Designing an antibody Fv against a bacterial S24/S26 peptidase domain

This site asks a binder to handle greasy and polar chemistry side by side. The target, a bacterial Peptidase S24/S26A/S26B/S26C domain-containing protein, presents strands and loops where valine, leucine and isoleucine lie among glutamine, glutamate and arginine. Covering the former means finding partners for the latter, or leaving them access to water.

Target sequence: MNKFERLKSELAQNGTGKMKAFGSSMLPILKSGSTLTFVRAEGYQIGDIVFCKVKGRYIDAHKVIKMDAHKGYLIANNHGHENGWTRIVYGKVVLGEYQHQVIYRSEVTGAK

Starting Fv: VH: QVQLVQSGAEVKKPGASVKVSCKASGYTFTAYFIHWVRQAPGQGLEWMGYIIPLISKTKYHQNFKDRVTMTRDTSISTAYMELSRLRSDDTAVYYCARDYPRENADVGIDYWGQGTTVTVSS VL: DIVMSQSPSSLSASVGDRVTITCKSSQSLYFSFNKRNYLAWYQQKPGKSPKLLIYWASNRESGVPDRFSGSGSGTDFTLTISSLQPEDFATYYCQQLYSDYTFGQGTKLEIK

Folding the sequences together gives this model.
């Protein structure tokens, strides 16, 4: 089971999960090699960093930049590249840690 | 109004344990970290650790990690700190406190409980 | 462990004086990802809980008088009270929030 399928399962079963994320697409908000803690929520907001699926591909931690009642959430990295619209969001990042330092935390950690 | 109301004073003997409660009101309990900080008589502030109530995740200062347990009950918006194998130098006022993040970063601790005096004497 | 050292341990001053208190950390508190120094200052009066004054080294908390200011970066930080008032006699603490949230040992400010 790959790491995305494991995180999806953890979020579905437990409402929370962890995954190490790599890449530069969310700099300077998230650093490659950070351990991210996710929670499942009933809904998401602009600015949330989400684990989702867009056009059949997993996106481990990208930003919600728009919302629409029909199309769901518009997902983009921190450098302006849009992944597209999706209704498939598994969770949002509430804590990011790099070398045991908190580098990111949600201003509201509750799911609802 | 944000409030953190702690349990009453305790007198303990060396070797015992103490469990201090901290009931939160006036905000969403799971939205912020709860820190525990103590202060011995005439001494400075000593950070003991925190709990993330939403996910029940803790971080303890190295000096306490073998003796402290921080828990919570989200149904009654209450955090707990238990310190075991008490010594006379554990005599202190114990505070719970809520943190205050801004712009997705730590800022400081802006709401404190009233403190709980724990006296450890033979 | 990040060690926080305050100077002086105590001082006496008169109403109207300019007072400076220093805080040194054993490691840099500057986090390059968000360009913030993770250093806070607190005031504590006898029998009371601490009160947050300054965060991110130089940001004044809401409701804190203009006479309080913070400065410094990296490992060296200063709290300044520009014109001391009777209500300012208290103990002052710095705190690092970079990792394990440790406090300095405190500076007791007494009326002369």
């Amino acid at each position: 089971m790959n790491k995305f399928e494991r995180l999806k399962s953890e979020l579905a079963q437990n409402g929370t999960g962890k995954m190490k994320a790599f890449g530069s697409s969310m700099l300077p908000i998230l650093k490659s090699g950070s351990t991210l803690t996710f929670v499942r929520a009933e809904g998401y907001q602009i600015g949330d960093i989400v684990f989702c699926k867009v056009k059949g591909r997993y996106i481990d931690a990208h930003k919600v930049i728009k919302m629409d009642a029909h199309k769901g959430y518009l997902i983009a990295n921190n450098h302006g590249h849009e992944n597209g619209w999706t209704r498939i969001v598994y969770g949002k990042v509430v804590l990011g840690e790099y070398q045991h330092q908190v580098i990111y935390r949600s201003e509201v950690t509750g799911a609802k | 109004q944000v409030q953190l109301v702690q349990s009453g004073a305790e007198v303990k003997k060396p070797g015992a344990s103490v469990k201090v409660s901290c009931k939160a009101s006036g905000y969403t309990f799971t939205a912020y970290f709860i820190h525990w900080v103590r202060q011995a008589p005439g001494q400075g502030l000593e950070w003991m650790g925190y709990i993330i109530p939403l996910i029940s995740k803790t971080k303890y200062h190295q000096n306490f990690k073998d003796r402290v347990t921080m828990t919570r009950d989200t149904s009654i918006s209450t955090a707990y700190m238990e310190l075991s194998r008490l010594r006379s130098d554990d005599t202190a006022v114990y505070y719970c406190a809520r943190d205050y993040p801004r712009e997705n970063a730590d800022v400081g601790i802006d709401y404190w409980g009233q403190g709980t005096t724990v006296t450890v004497s033979s | 462990d990040i060690v926080m050292s305050q100077s002086p341990s105590s001082l006496s001053a008169s109403v109207g004086d300019r007072v400076t208190i220093t805080c040194k950390s054993s490691q840099s508190l500057y986090f390059s990802f968000n360009k913030r120094n993770y250093l806070a200052w607190y005031q504590q009066k006898p029998g009371k809980s601490p009160k947050l004054l300054i965060y991110w080294a130089s940001n004044r908390e809401s409701g804190v008088p203009d006479r309080f200011s913070g400065s410094g970066s990296g490992t060296d930080f200063t709290l300044t009270i520009s014109s001391l008032q009777p209500e300012d006699f208290a103990t002052y603490y710095c705190q690092q929030l970079y990792s394990d949230y440790t406090f300095g040992q405190g500076t007791k400010l007494e009326i002369k």

Every structure and binding effect here is a computational prediction, with nothing measured. Binder residues carry H: or L: for the heavy or light chain, target residues have no prefix, and numbering runs sequentially along each chain.

At the start, H:D99 and H:D106 form salt bridges with R105, while H:F33 and H:P101 rest against it. On the light-chain side, L:F31 lies on I103 and L:Y98 on Q101.

The first mutant tries Y to R at position L:98; binding to the target rises, per the model. In CDR-L3, the tyrosine lies against Q101, whereas the arginine only grazes Q99, H100 and Q101. Elsewhere H:F33 gains V102, H:L54 moves from V39 to V94, and H:N104 loses a backbone hydrogen bond to R105. The arginine's own contacts hardly explain the gain, which may come from that repacking. This becomes the running best.

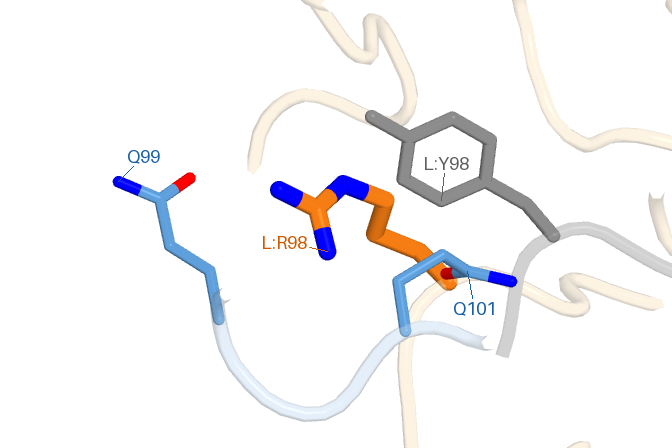
Y to R at position L:98, with the old side chain gray, the new one orange, and target residues Q99 and Q101 blue. Here and below, any dashes link polar atoms that lie close in one sampled model; the text follows the consensus of the predictions, so the two can differ.

What R to F at position L:98 produces is weaker predicted binding. The phenylalanine settles against Q101 much like the original tyrosine, but H:F33 leaves V102, L:F31 leaves the target's Y98, and L:Y38 leaves Q101. An aromatic ring here seems to come at the expense of packing elsewhere, so the arginine stays.

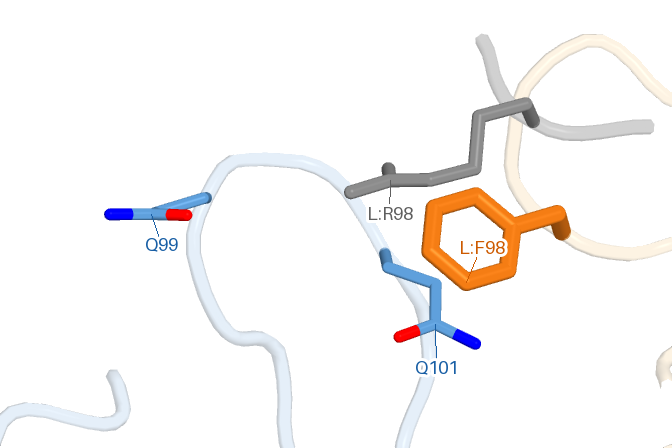
R to F at position L:98, beside Q99 and Q101.

Changing Y to F at position L:38 is predicted to make the Fv a far looser binder than the running best. This CDR-L1 tyrosine sits against Q101, and without its hydroxyl the ring scarcely reaches it. H:F33 also loses V102, and new heavy-chain contacts with L95, R105 and E107 do not compensate. The hydroxyl plausibly suits the polar glutamine, and the tyrosine is kept.

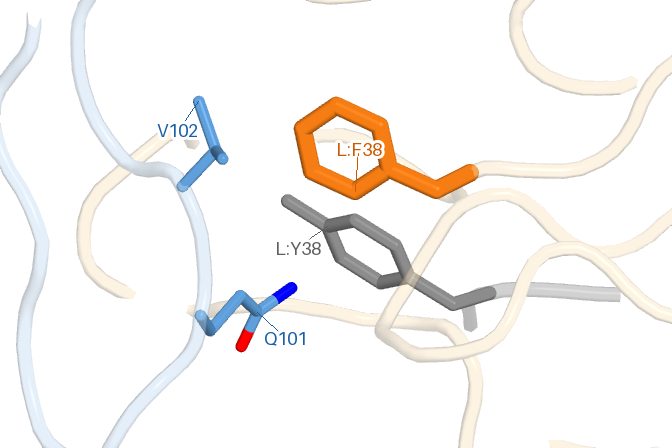
Y to F at position L:38, with Q101 and V102.

Next comes F to E at position H:33; modelled binding drops. The CDR-H1 ring covers V102 and R105. Glutamate replaces that packing with a salt bridge to R105, while H:D99 loses its own bridge to the same arginine. The mutant apparently just exchanges one ion pair for another and gives up nonpolar contact to do it. It is set aside.

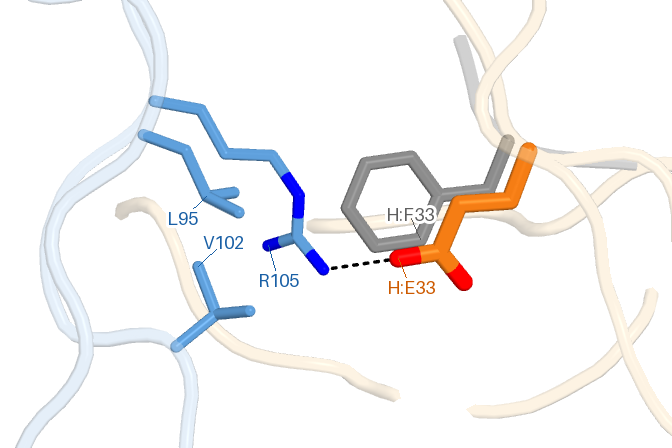
F to E at position H:33, with L95, V102 and R105.

What L to V at position H:54 produces is essentially unaltered binding in the prediction. Either side chain lets CDR-H2 rest on V94, so the shorter hydrocarbon seems sufficient. H:Y100 and H:D110 pick up K112, by packing and a salt bridge respectively, with no net benefit. The running best retains leucine.

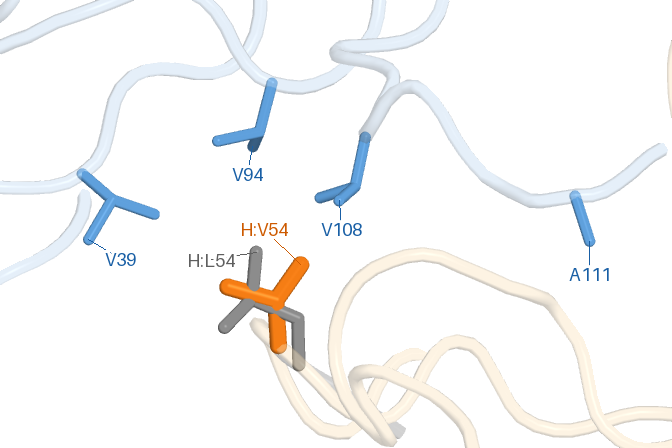
L to V at position H:54, among V39, V94, V108 and A111.

Swapping D to W at position H:99 is expected to give a far looser binder. The aspartate, in CDR-H3, forms a salt bridge with R105. With tryptophan, no reliable arrangement of the complex emerges, so there are no new contacts to read. Lost charge and added bulk are both reasonable suspects. The aspartate stays.

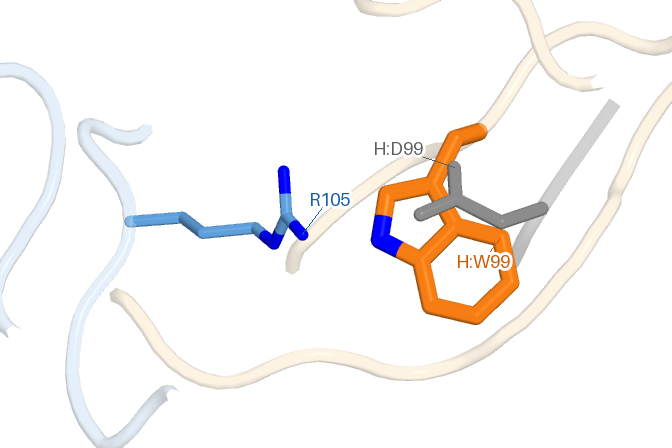
D to W at position H:99, with R105.

With L to T at position H:54, binding drops, per the model. Leucine's contact with V94 gives way to a faint touch on V39, and the Fv shifts. Hydrogen bonds form to R105 and E107, but packing on T37, Q101 and V102 is lost. Threonine is about the size of the tolerated valine, which points to its polar hydroxyl as the problem. Leucine is kept.

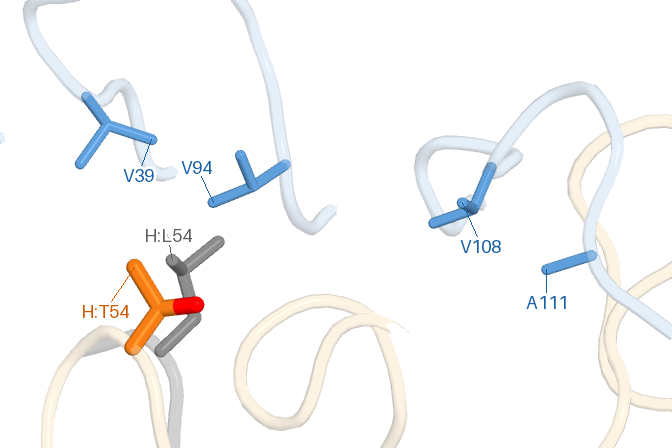
L to T at position H:54, among V39, V94, V108 and A111.

The computed result of I to L at position H:55 is much the same binding. Isoleucine at this CDR-H2 position contacts T37, and leucine reaches V94 and L95 as well. The wider reach brings no evident advantage, perhaps because the two isomers offer similar nonpolar surface. Isoleucine remains.

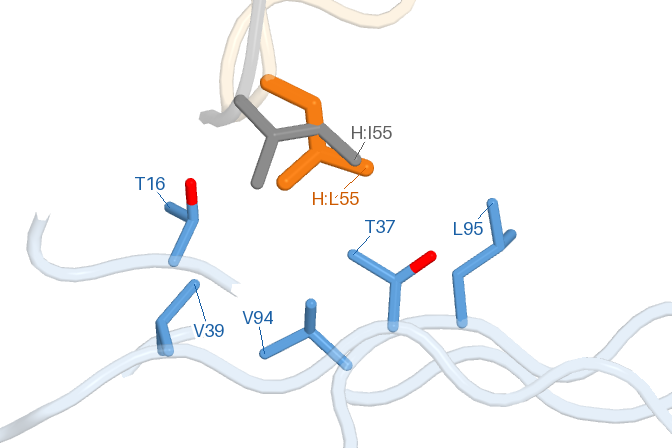
I to L at position H:55, with T37, V94, L95 and nearby target residues.

Changing I to Y at position H:52 makes the Fv a tighter predicted binder than the running best. Isoleucine, also in CDR-H2, leans on L95. Tyrosine preserves that contact and adds a hydrogen bond to the V94 backbone, while H:K57 also comes to rest on L95. A ring tipped with a hydroxyl probably suits a strand that offers both greasy side chains and polar backbone. The mutation is carried forward alongside L:R98.

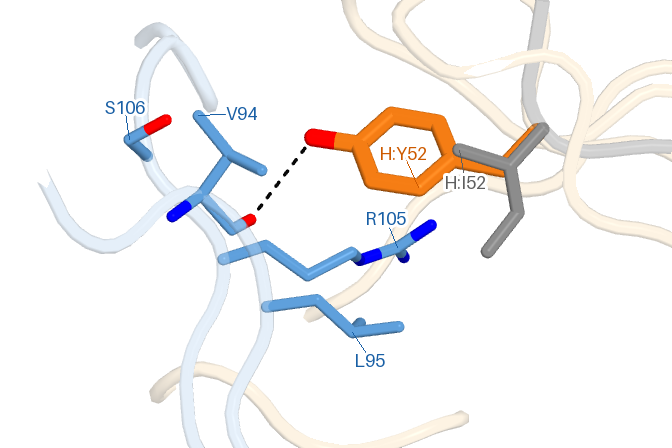
I to Y at position H:52, with V94, L95, R105 and S106.

R to F at position L:98 is tried again on this new background; predicted binding drops. By now the arginine hydrogen-bonds to the Q99 backbone, and its own backbone bonds to Q101. Phenylalanine trades these for packing on Q101, and L:Y38 again loses that glutamine. This edge of the site seems to prefer a polar partner, and arginine stays.

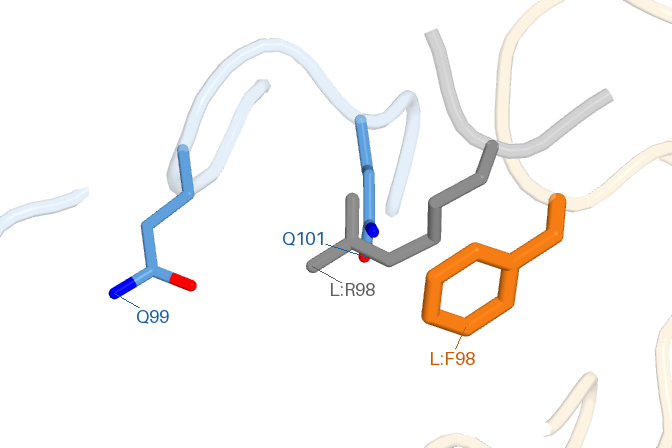
R to F at position L:98, shown with Q99 and Q101.

What G to Q at position H:26 produces is about the same modelled binding. The glycine backbone in CDR-H1 hydrogen-bonds to K112, while glutamine holds no lasting contact. K112 ends the target chain and may be too mobile for that bond to be worth much. Glycine is retained.

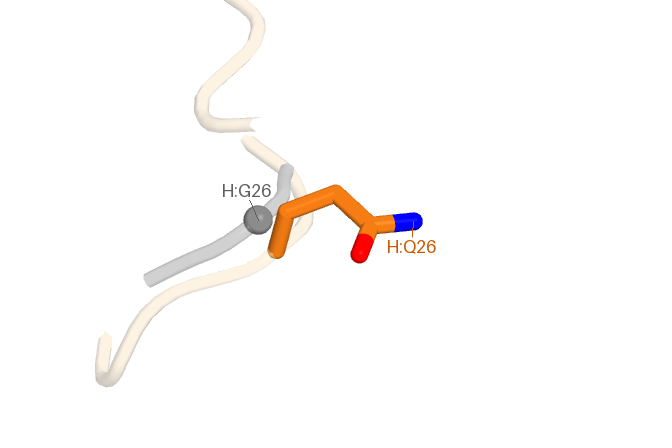
G to Q at position H:26, with no target residue near enough to draw.

Mutating D to V at position H:106 is expected to make a tighter binder. In the running best, this CDR-H3 aspartate has lost its starting salt bridge and only brushes Q101 and R105, as does valine. The gains lie elsewhere: H:Y52 meets R105, H:I55 meets L95, and the H:N104 backbone bonds to R105. Removing a poorly paired charge may lower the cost of shedding water and let its neighbours settle. This is the new running best.

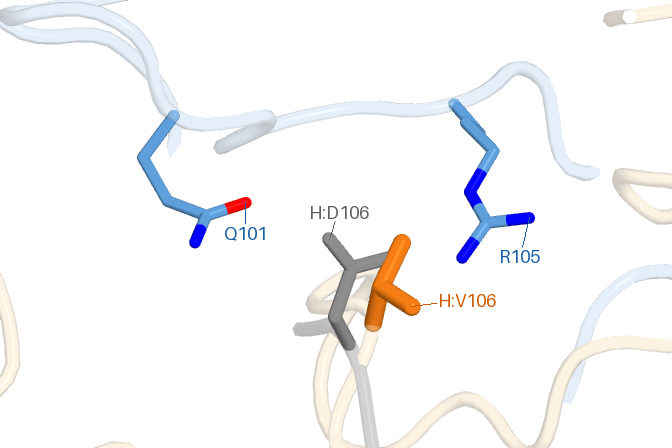
D to V at position H:106, beside Q101 and R105.

The next mutant combines V to L at position H:106, L to T at position L:97 and S to D at position L:99; binding rises, per the model. H:L106 sits against V102, where valine only skims Q101 and R105. In CDR-L3, L:T97 keeps the backbone hydrogen bond to Q101, and L:D99 lies against H100, which serine hardly reaches. H:T30, H:A31 and H:L54 all engage E107, although H:Y52 loses its bond to V94 and its contact with R105. No single mutation can take the credit, and all three go forward.

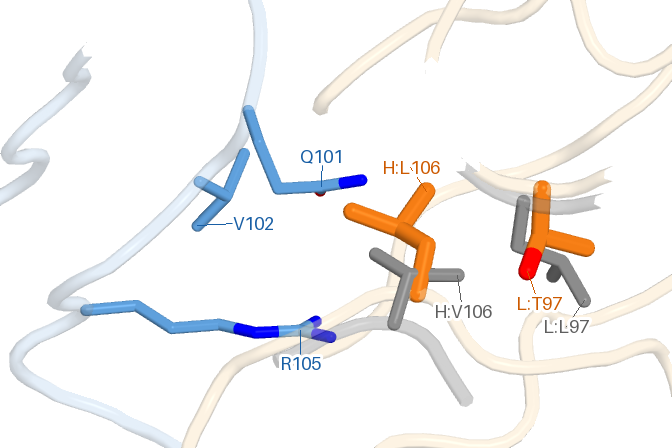
V to L at position H:106 and L to T at position L:97, with Q101, V102 and R105.

What R to P at position L:98 produces is far weaker predicted binding. The hydrogen bonds to Q99 and Q101 give way to a backbone bond with V102, and the Fv shifts. Despite new contacts with V94 and R105, H:T30 and H:A31 lose E107 and H:Y52 loses L95. Proline lacks a backbone NH and restricts the loop's shape, which probably prevents it from holding arginine's arrangement. The mutant is dropped.

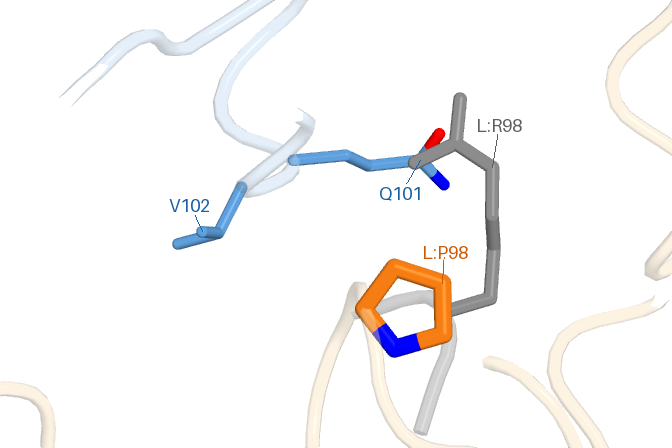
R to P at position L:98 near Q101 and V102, with the old binder laid onto the new pose.

F to W at position L:33 leaves the Fv, by prediction, neither tighter nor looser. This CDR-L1 phenylalanine covers K31 and I103. Tryptophan keeps both and spreads over L27, P28, I29 and L30, while the H:A31 backbone gains a bond to R105. The contacts do not explain why the larger footprint brings no benefit. Phenylalanine stays.

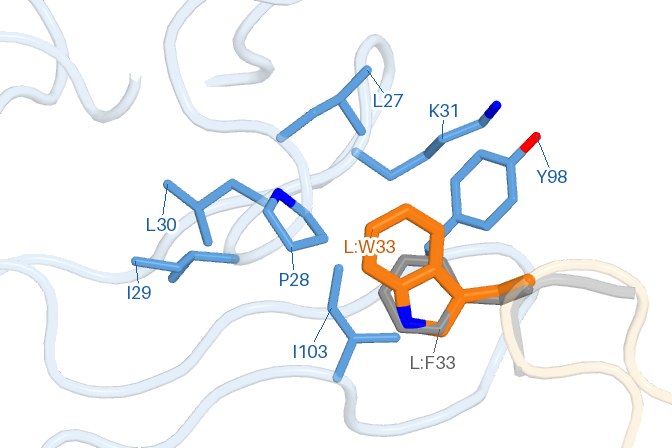
F to W at position L:33, with target residues L27 through K31, Y98 and I103.

With D to Q at position L:99, modelled binding holds about steady. Both side chains lie against H100, suggesting that this contact does not need a negative charge. The running best keeps aspartate.

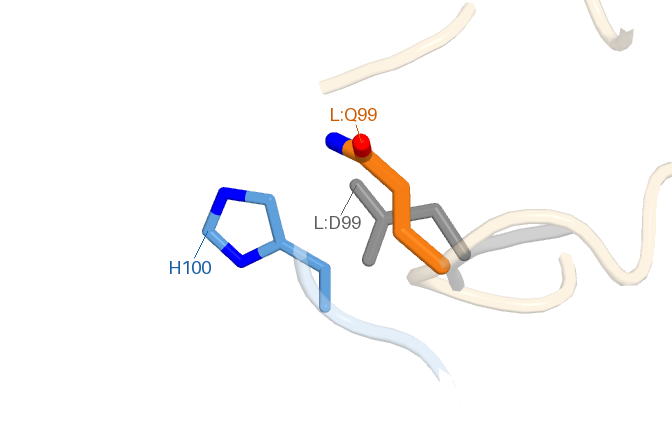
D to Q at position L:99, beside H100.

The best design overall is the one reached with the triple mutation, and it is predicted to bind far better than the start, with a confidently modelled interface. It differs from the starting Fv in carrying H:Y52, H:L106, L:T97, L:R98 and L:D99.

Final Fv: VH: QVQLVQSGAEVKKPGASVKVSCKASGYTFTAYFIHWVRQAPGQGLEWMGYIYPLISKTKYHQNFKDRVTMTRDTSISTAYMELSRLRSDDTAVYYCARDYPRENALVGIDYWGQGTTVTVSS VL: DIVMSQSPSSLSASVGDRVTITCKSSQSLYFSFNKRNYLAWYQQKPGKSPKLLIYWASNRESGVPDRFSGSGSGTDFTLTISSLQPEDFATYYCQQTRDDYTFGQGTKLEIK

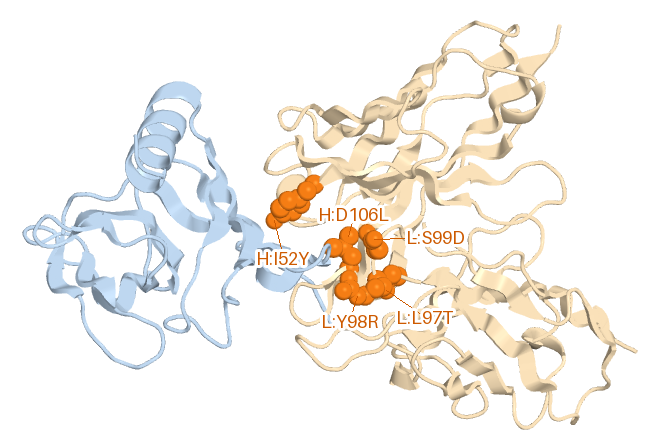
The whole final complex, with the target pale blue, the binder pale orange, and side chains that differ from the start as orange spheres.

For this target, the predictions favor a binder built around R105, with an acid at H:99 to pair with it, an aromatic ring at H:33 alongside it, and H:N104 bonding to the target's backbone there. Over T37, V94 and L95 they favor tyrosine at H:52 and aliphatic side chains at H:54 and H:55, where modest changes of shape are tolerated. An aliphatic residue also fares better than aspartate at H:106. Along the polar stretch from Q99 to Q101, they favor arginine at L:98 and tyrosine at L:38, while L:F31 and L:F33 cover I103.

The changes to avoid, by the same predictions, are an aromatic ring or proline at L:98, loss of the hydroxyl at L:38, threonine at H:54, a competing acid at H:33 and tryptophan at H:99. Extra contact with K112 or the loop around P28 brings no predicted gain in these mutants.